Substitutions in a minibinder against a Finegoldia magna HTH merR-type domain-containing protein

Target sequence: MAYFTQGESAEIVGVSEPTIKNYIKNLSPEEMVGKFNGRSQPNEEGLKLLKSIAADKKPFFKRVQEYESKISELEDEIKTLKKKIHCLRKKNFS

Starting binder sequence: SKEEDERIMGKIEEDMDMYQAMLKDMRKMLKILKVPPSEEALNEVKMSLDDIQASLREMEEILDGME

A model of the two together, with the target as the first chain:
């Protein structure tokens, strides 16, 4: 059976090597992972599951980005409303 | 009345300062989570952002009525 290094797995899956190392911990050790010089290497079945795990995480990252953008939008709106208050206070006395 | 308008604007400023602090905390929380947060945590953030947005829209209507 073919086994892949953690570097090869990271490249194929499209994530960082520390991320792949973390995901490998969730695989079945006897069925999906081999150990070579103390390093865990997934087989083809393991790599398939790693791709699925990585695809599951993409929607969360997109939502985090979306919410960060929304936070910035609301912060800008607060600045605008503070300006309105400042203008209203000046208008009332001029 | 001018006195009531100033009280209302003061309250709005206090609420906006609170929302600004909440937004800063939410941004910090999103950045600290190196592993994507749970669906529940993300849903709670979304609900908070929607509530803040609705409040700011109401504040804008009140301030526009003072013009």
């Amino acid at each position: 059976m073919a086994y892949f290094t953690q570097g090869e797995s990271a490249e194929i899956v499209g994530v960082s090597e520390p991320t792949i190392k973390n995901y490998i911990k969730n695989l079945s050790p006897e069925e999906m992972v081999g150990k070579f010089n103390g390093r865990s290497q997934p087989n083809e079945e393991g790599l398939k599951l790693l791709k699925s795990i990585a695809a599951d995480k993409k929607p969360f990252f997109k939502r985090v980005q979306e919410y960060e953008s929304k936070i910035s939008e609301l912060e800008d709106e607060i600045k605008t409303l503070k300006k309105k208050i400042h203008c209203l206070r000046k208008k009332n006395f001029s | 009345s001018k006195e009531e308008d100033e009280r209302i604007m003061g309250k709005i400023e206090e609420d906006m300062d609170m929302y600004q602090a909440m937004l800063k905390d939410m941004r910090k929380m999103l950045k600290i989570l190196k592993v994507p947060p749970s669906e529940e945590a993300l849903n709670e953030v979304k609900m908070s952002l929607d509530d803040i947005q609705a409040s700011l829209r109401e504040m804008e209507e009140i301030l526009d009525g003072m013009e």

The site lay along a helical stretch of the target, where Phe60, Val64, Tyr67, Ile71, Leu74, Ile78, Leu81, Ile85 and Leu88 formed a hydrophobic stripe bordered by charged residues. The 67-residue binder laid two helices along this stripe. All structures and outcomes described here were computed, and none was measured. Each variant was made from, and compared with, the best design so far, called the working design.

M16Q/N43T replaced binder Met16, which packed against target Ile78, Leu81 and Lys82, and binder Asn43, which hydrogen-bonded to target Arg63. The prediction was essentially no change from the working design, and the pair was not kept. Gln16 lost target Leu81 but retained the other partners, while Thr43 only grazed Arg63. Glutamine may have been long enough to supply much of methionine's packing.

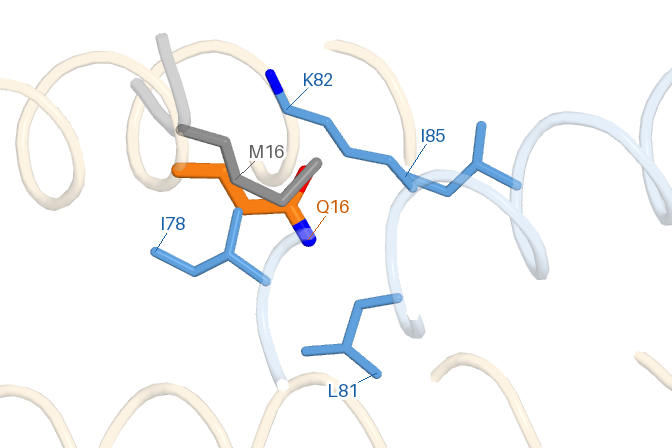
M16Q, with the old side chain in gray, the new in orange, and target Ile78, Leu81, Lys82 and Ile85 in blue. In every panel, a dashed line is a polar contact in that particular model; the description keeps to bonds found in a majority of the models.

L23I/L30V altered binder Leu23, which lay against target Ile71, Leu74 and Glu75, and binder Leu30, against target Val64 and Tyr67. Introduced into the working design, the pair produced a predicted loss in binding and was dropped. Both new residues kept those partners, and Val30 added target Glu68, so the contacts offered little explanation. Side chains branched at the beta carbon may have suited the helix less well than leucine.

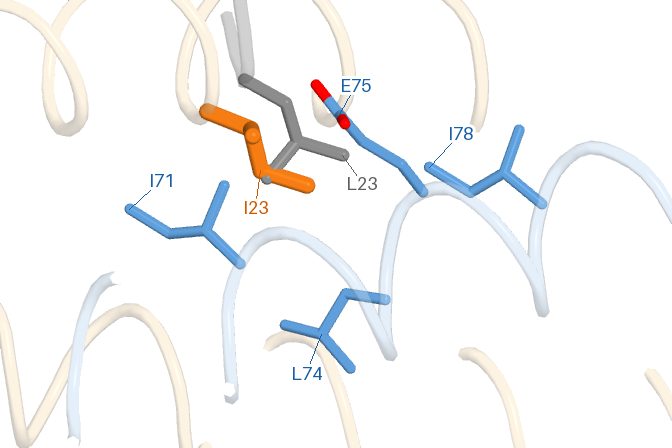
L23I beside target Ile71, Leu74, Glu75 and Ile78.

L42Y/M66I changed binder Leu42, which touched target Phe60, Arg63 and Tyr67, and binder Met66, which touched target Leu88. As modelled, it likely left complex formation unaffected, and it was set aside. Tyr42 still met target Phe60 and Arg63 and made a backbone hydrogen bond with Tyr67, while Ile66 stayed on Leu88. Both positions appeared to tolerate another shape.

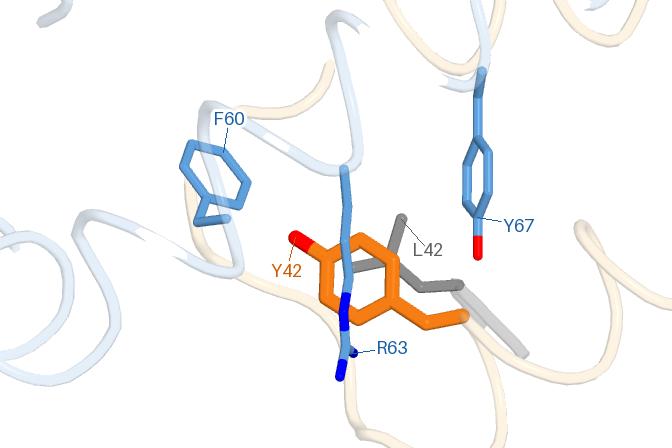
L42Y beside target Phe60, Arg63 and Tyr67, with the old binder superposed on the new pose.

R27I/L42H changed Leu42 again, along with binder Arg27, which packed against target Ile71, hydrogen-bonded to Ser72 and formed a salt bridge with Glu75. Introducing it was predicted to leave binding intact, and the working design stood. Ile27 lay against target Glu68 and Ile71, and His42 made the same contacts as tyrosine had. New packing may have offset the lost polar interactions.

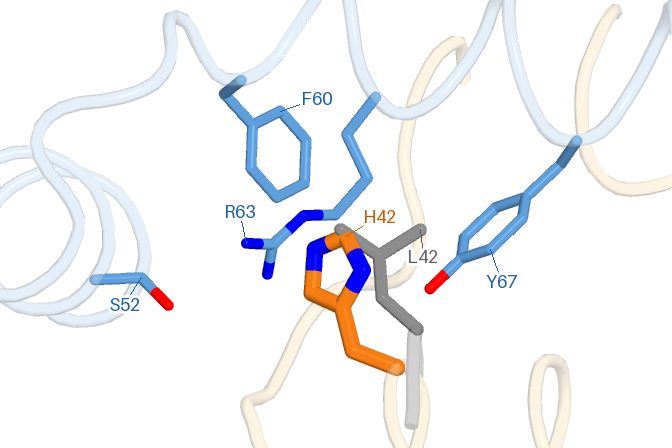
L42H beside target Ser52, Phe60, Arg63 and Tyr67, with the binders superposed.

K46V/L63W replaced binder Lys46, which rested on target Tyr67, and binder Leu63, on target Leu81, Ile85 and Leu88. For this variant, modelled binding probably persisted unchanged, and it was not adopted. The binder shifted, bringing Val46 to target Leu74 and Trp63 to target Asn92. Added contacts from the first binder helix may have compensated for those given up.

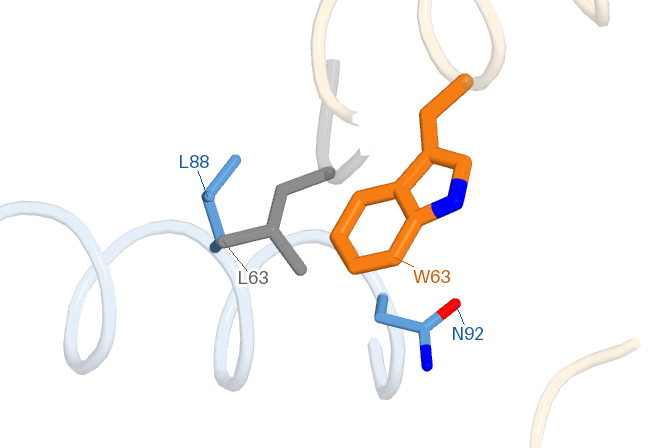
L63W beside target Leu88 and Asn92, with the binders superposed.

E13R/M16R placed arginines at binder Met16 and at Glu13, which touched target Ile85 and formed a salt bridge with Arg89. Following these substitutions, the complex showed impaired predicted binding, and they were discarded. Arg13 faced the like charge of target Arg89, Arg16 lost target Leu81, and binder Asp17 lost its salt bridge to target Lys82. Repulsion from this basic patch was a plausible cause.

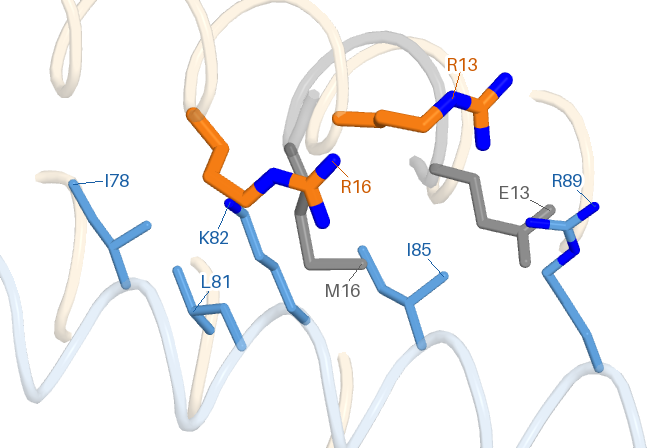
E13R/M16R beside target Ile78, Leu81, Lys82, Ile85 and Arg89.

N43R/L56M altered binder Asn43, the partner of target Arg63, and binder Leu56, which sat among target Leu74, Glu77, Ile78 and Leu81. Computed binding was level with the working design, which stayed in place. Arg43 scarcely reached target Arg63, and Met56 kept every partner except Leu74. A flexible hydrophobic residue seemed an adequate substitute for this leucine.

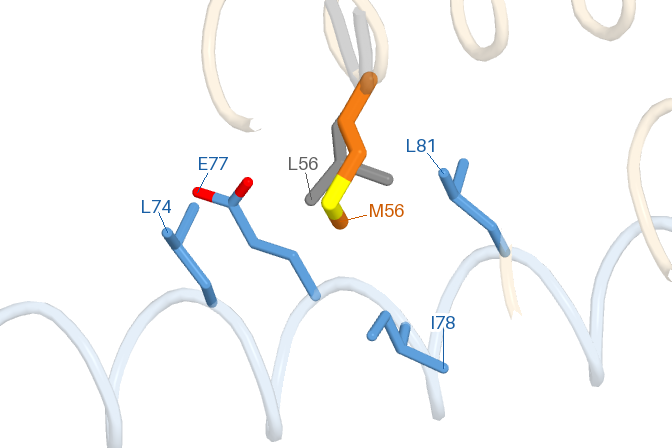
L56M beside target Leu74, Glu77, Ile78 and Leu81, with the binders superposed.

M26D/L42F changed binder Met26, which only brushed target Ile71, and binder Leu42, by target Phe60, Arg63 and Tyr67. In the working design, it produced a loss in computed binding and was rejected. Asp26 remained marginal to the interface, and Phe42 added target Val64, but the binder's loop prolines lost contact with target Phe60 and Val64. Since other rings were tolerated at position 42, suspicion fell on aspartate, a poor helix former carrying a charge near the stripe.

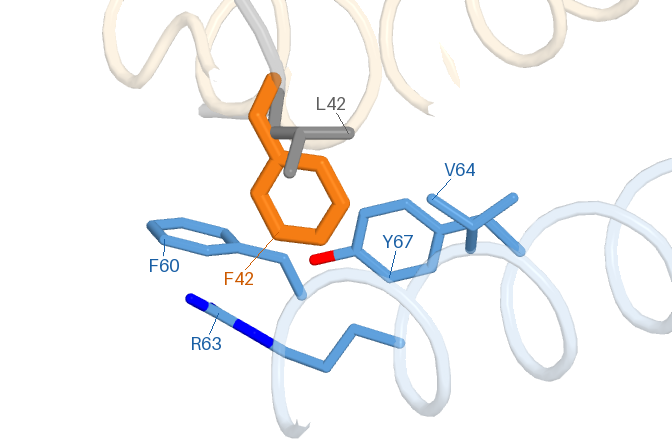
L42F beside target Phe60, Arg63, Val64 and Tyr67, with the binders superposed.

M16L/V35A replaced binder Met16, on target Ile78, Leu81 and Lys82, and the binder's loop residue Val35, which had no persistent target contact. In the prediction, it likely favored complex formation, and it became the working design. Leu16 kept methionine's partners and Ala35 stayed clear of the target, while binder Met9 gained target Arg89 and binder Ile12 gained target Ile85. The less flexible leucine may have seated the helix better, although the loop substitution could also have contributed.

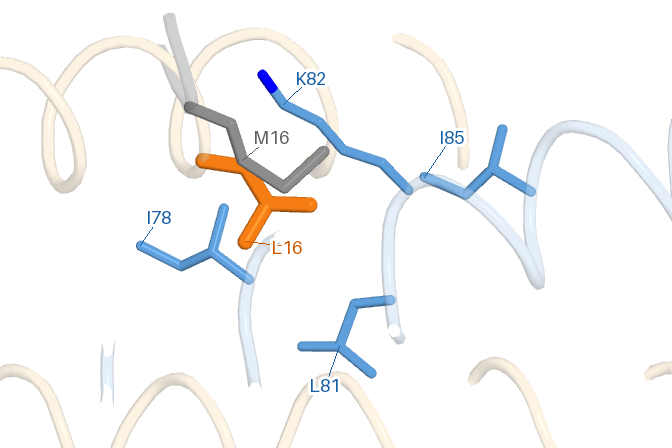
M16L beside target Ile78, Leu81, Lys82 and Ile85.

Q20L/E60A changed binder Gln20, which hydrogen-bonded to target Lys82, and binder Glu60, which touched target Leu81, paired with Lys84 and lay near the like charge of Glu77. Introducing it was expected to leave binding about the same, and it was not retained. Leu20 packed against target Glu75 and Ile78, Ala60 hardly reached Leu81, and binder Glu67 took over the salt bridge to target Lys84. Gains and losses may have cancelled.

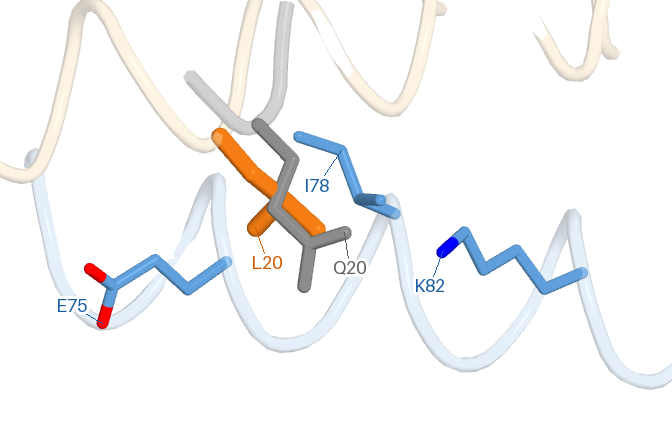
Q20L beside target Glu75, Ile78 and Lys82.

L16P/E39D replaced binder Leu16, on target Ile78, Leu81 and Lys82, and binder Glu39, on target Phe60. For this variant, modelled binding probably deteriorated, and it was dropped. Pro16 made no lasting contact, Asp39 only skimmed Phe60, and binder Glu6 and Asp17 lost their salt bridges to target Arg89 and Lys82. Proline, lacking a backbone amide hydrogen, presumably distorted the first helix.

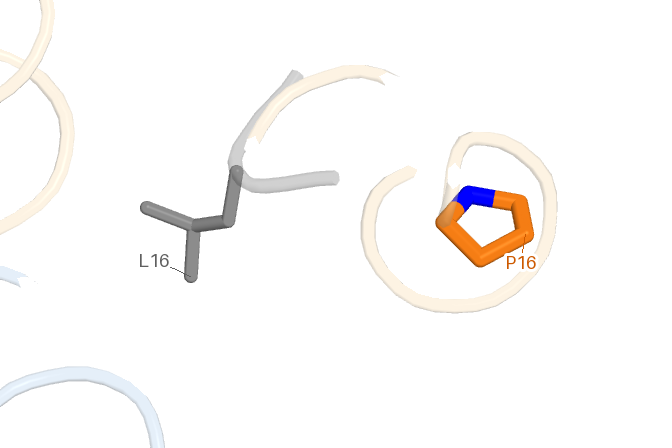
L16P with the binders superposed and no target residue near enough to draw.

E6R/E67Q altered binder Glu6, which paired with target Arg89, and the binder's terminal Glu67, which grazed target Leu88. Afterwards the complex showed unchanged predicted binding, and the pair was set aside. Arg6 had no stable partner, and Gln67 lightly touched target Leu88 and Lys91. The salt bridge at this end of the interface appeared dispensable.

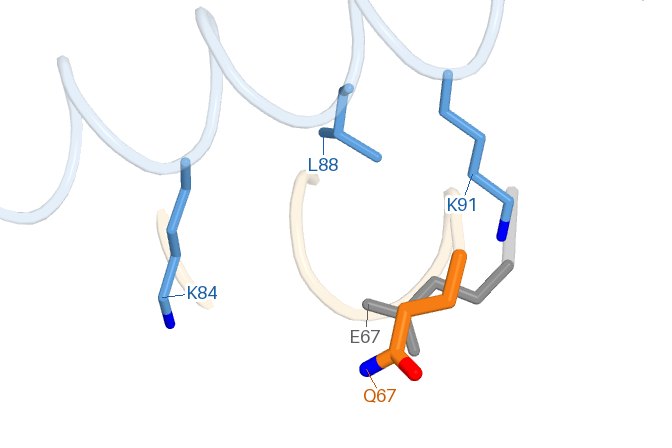
E67Q beside target Lys84, Leu88 and Lys91.

E39V/L56H changed binder Glu39, on target Phe60, and binder Leu56, on target Leu74, Glu77, Ile78 and Leu81. The computed result was no real change, and the working design stood. Val39 kept Phe60, whereas His56 held only Glu77 and Leu81. New packing of binder Leu33 and Lys34 against target Phe60 and Phe61 may have balanced the thinner coverage of the stripe.

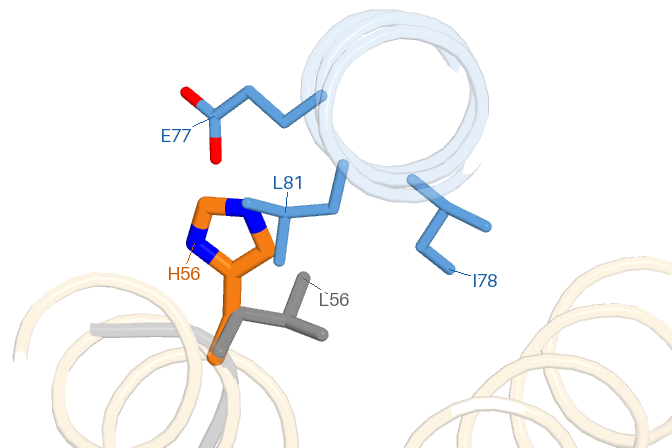
L56H beside target Glu77, Ile78 and Leu81, with the binders superposed.

I52Y/Q53D replaced binder Ile52 and Gln53, which both touched target Leu74, with the glutamine also hydrogen-bonding to target Lys70. Placed in the working design, it produced a predicted loss in binding and was discarded. Asp53 formed a salt bridge with Lys70 and kept Leu74, but Tyr52 hardly met Leu74 and binder Leu49 lost it. The new charge pair apparently could not repay the lost hydrophobic packing.

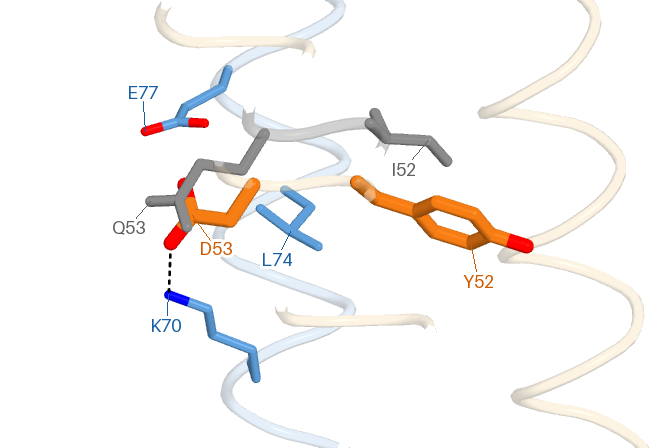
I52Y/Q53D beside target Lys70, Leu74 and Glu77.

Q20L/S38D changed binder Gln20, the hydrogen-bond partner of target Lys82, and the binder's loop residue Ser38, which had no consistent contact. As modelled, it likely favored complex formation, and it became the working design. Leu20 again covered target Glu75 and Ile78, and Asp38 grazed Phe60. Binder Leu33 gained target Phe60, and binder Lys34 gained target Phe61 and Val64, although binder Asn43 and Val45 lost their contacts. The contrast with Q20L/E60A could reflect retaining Glu60, adding Asp38, or both.

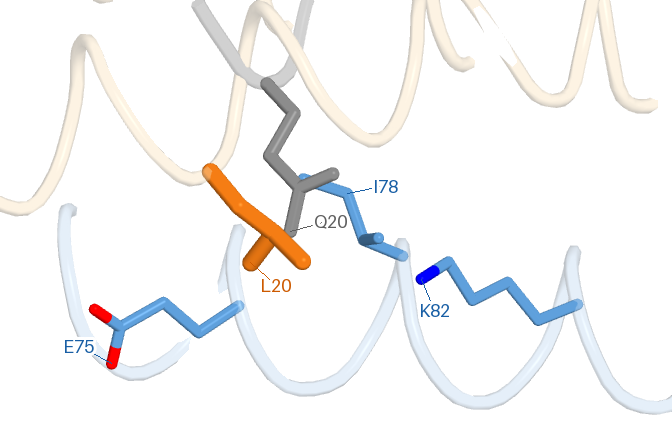
Q20L beside target Glu75, Ile78 and Lys82.

D17N/E67A altered binder Asp17, which formed a salt bridge with target Lys82, and binder Glu67, at the edge of target Leu88. Introducing it was predicted to leave binding intact, and it was not carried forward. Asn17 hydrogen-bonded to Lys82, perhaps standing in for the salt bridge, and Ala67 remained peripheral.

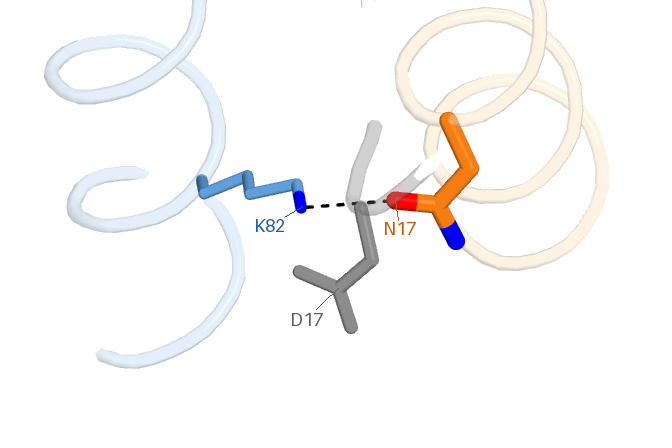
D17N beside target Lys82.

The best design overall carried M16L/Q20L/V35A/S38D. It was predicted to bind far better than the starting design, with a confidently modelled interface.

Final binder sequence: SKEEDERIMGKIEEDLDMYLAMLKDMRKMLKILKAPPDEEALNEVKMSLDDIQASLREMEEILDGME

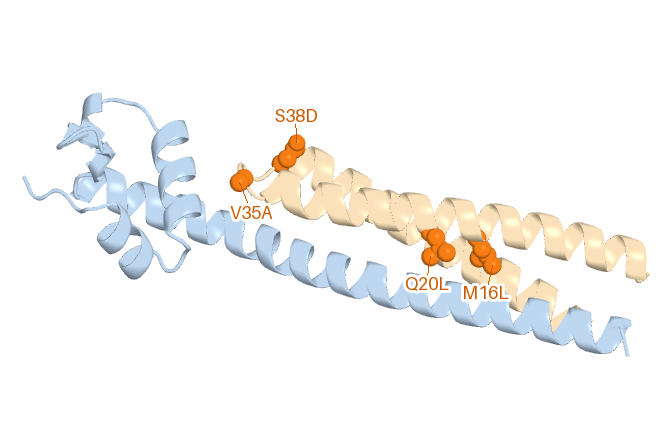
The final complex, with the target in pale blue, the binder in pale orange and the substituted side chains as orange spheres.

The predictions favored continuous hydrophobic coverage of the target's stripe, carried by binder Met9, Leu16, Leu20, Leu23 and Leu30 on the first helix and Leu42, Leu49, Ile52, Leu56 and Leu63 on the second. Both gains combined a leucine facing target Ile78 with a loop substitution, so no single change could be credited. Along the border, the favored design paired binder Glu13, Asp17, Glu60 and Asp64 with target Arg89, Lys82 and Lys84, though individual salt bridges were often replaceable. Binder position 42 accepted tyrosine or histidine, and the chain ends were permissive. The features to avoid, each seen only within a pair of substitutions, were arginines at binder positions 13 and 16, proline at 16, beta-branched residues at 23 and 30, aspartate at 26, and changes at 52 and 53 that loosened packing around target Leu74.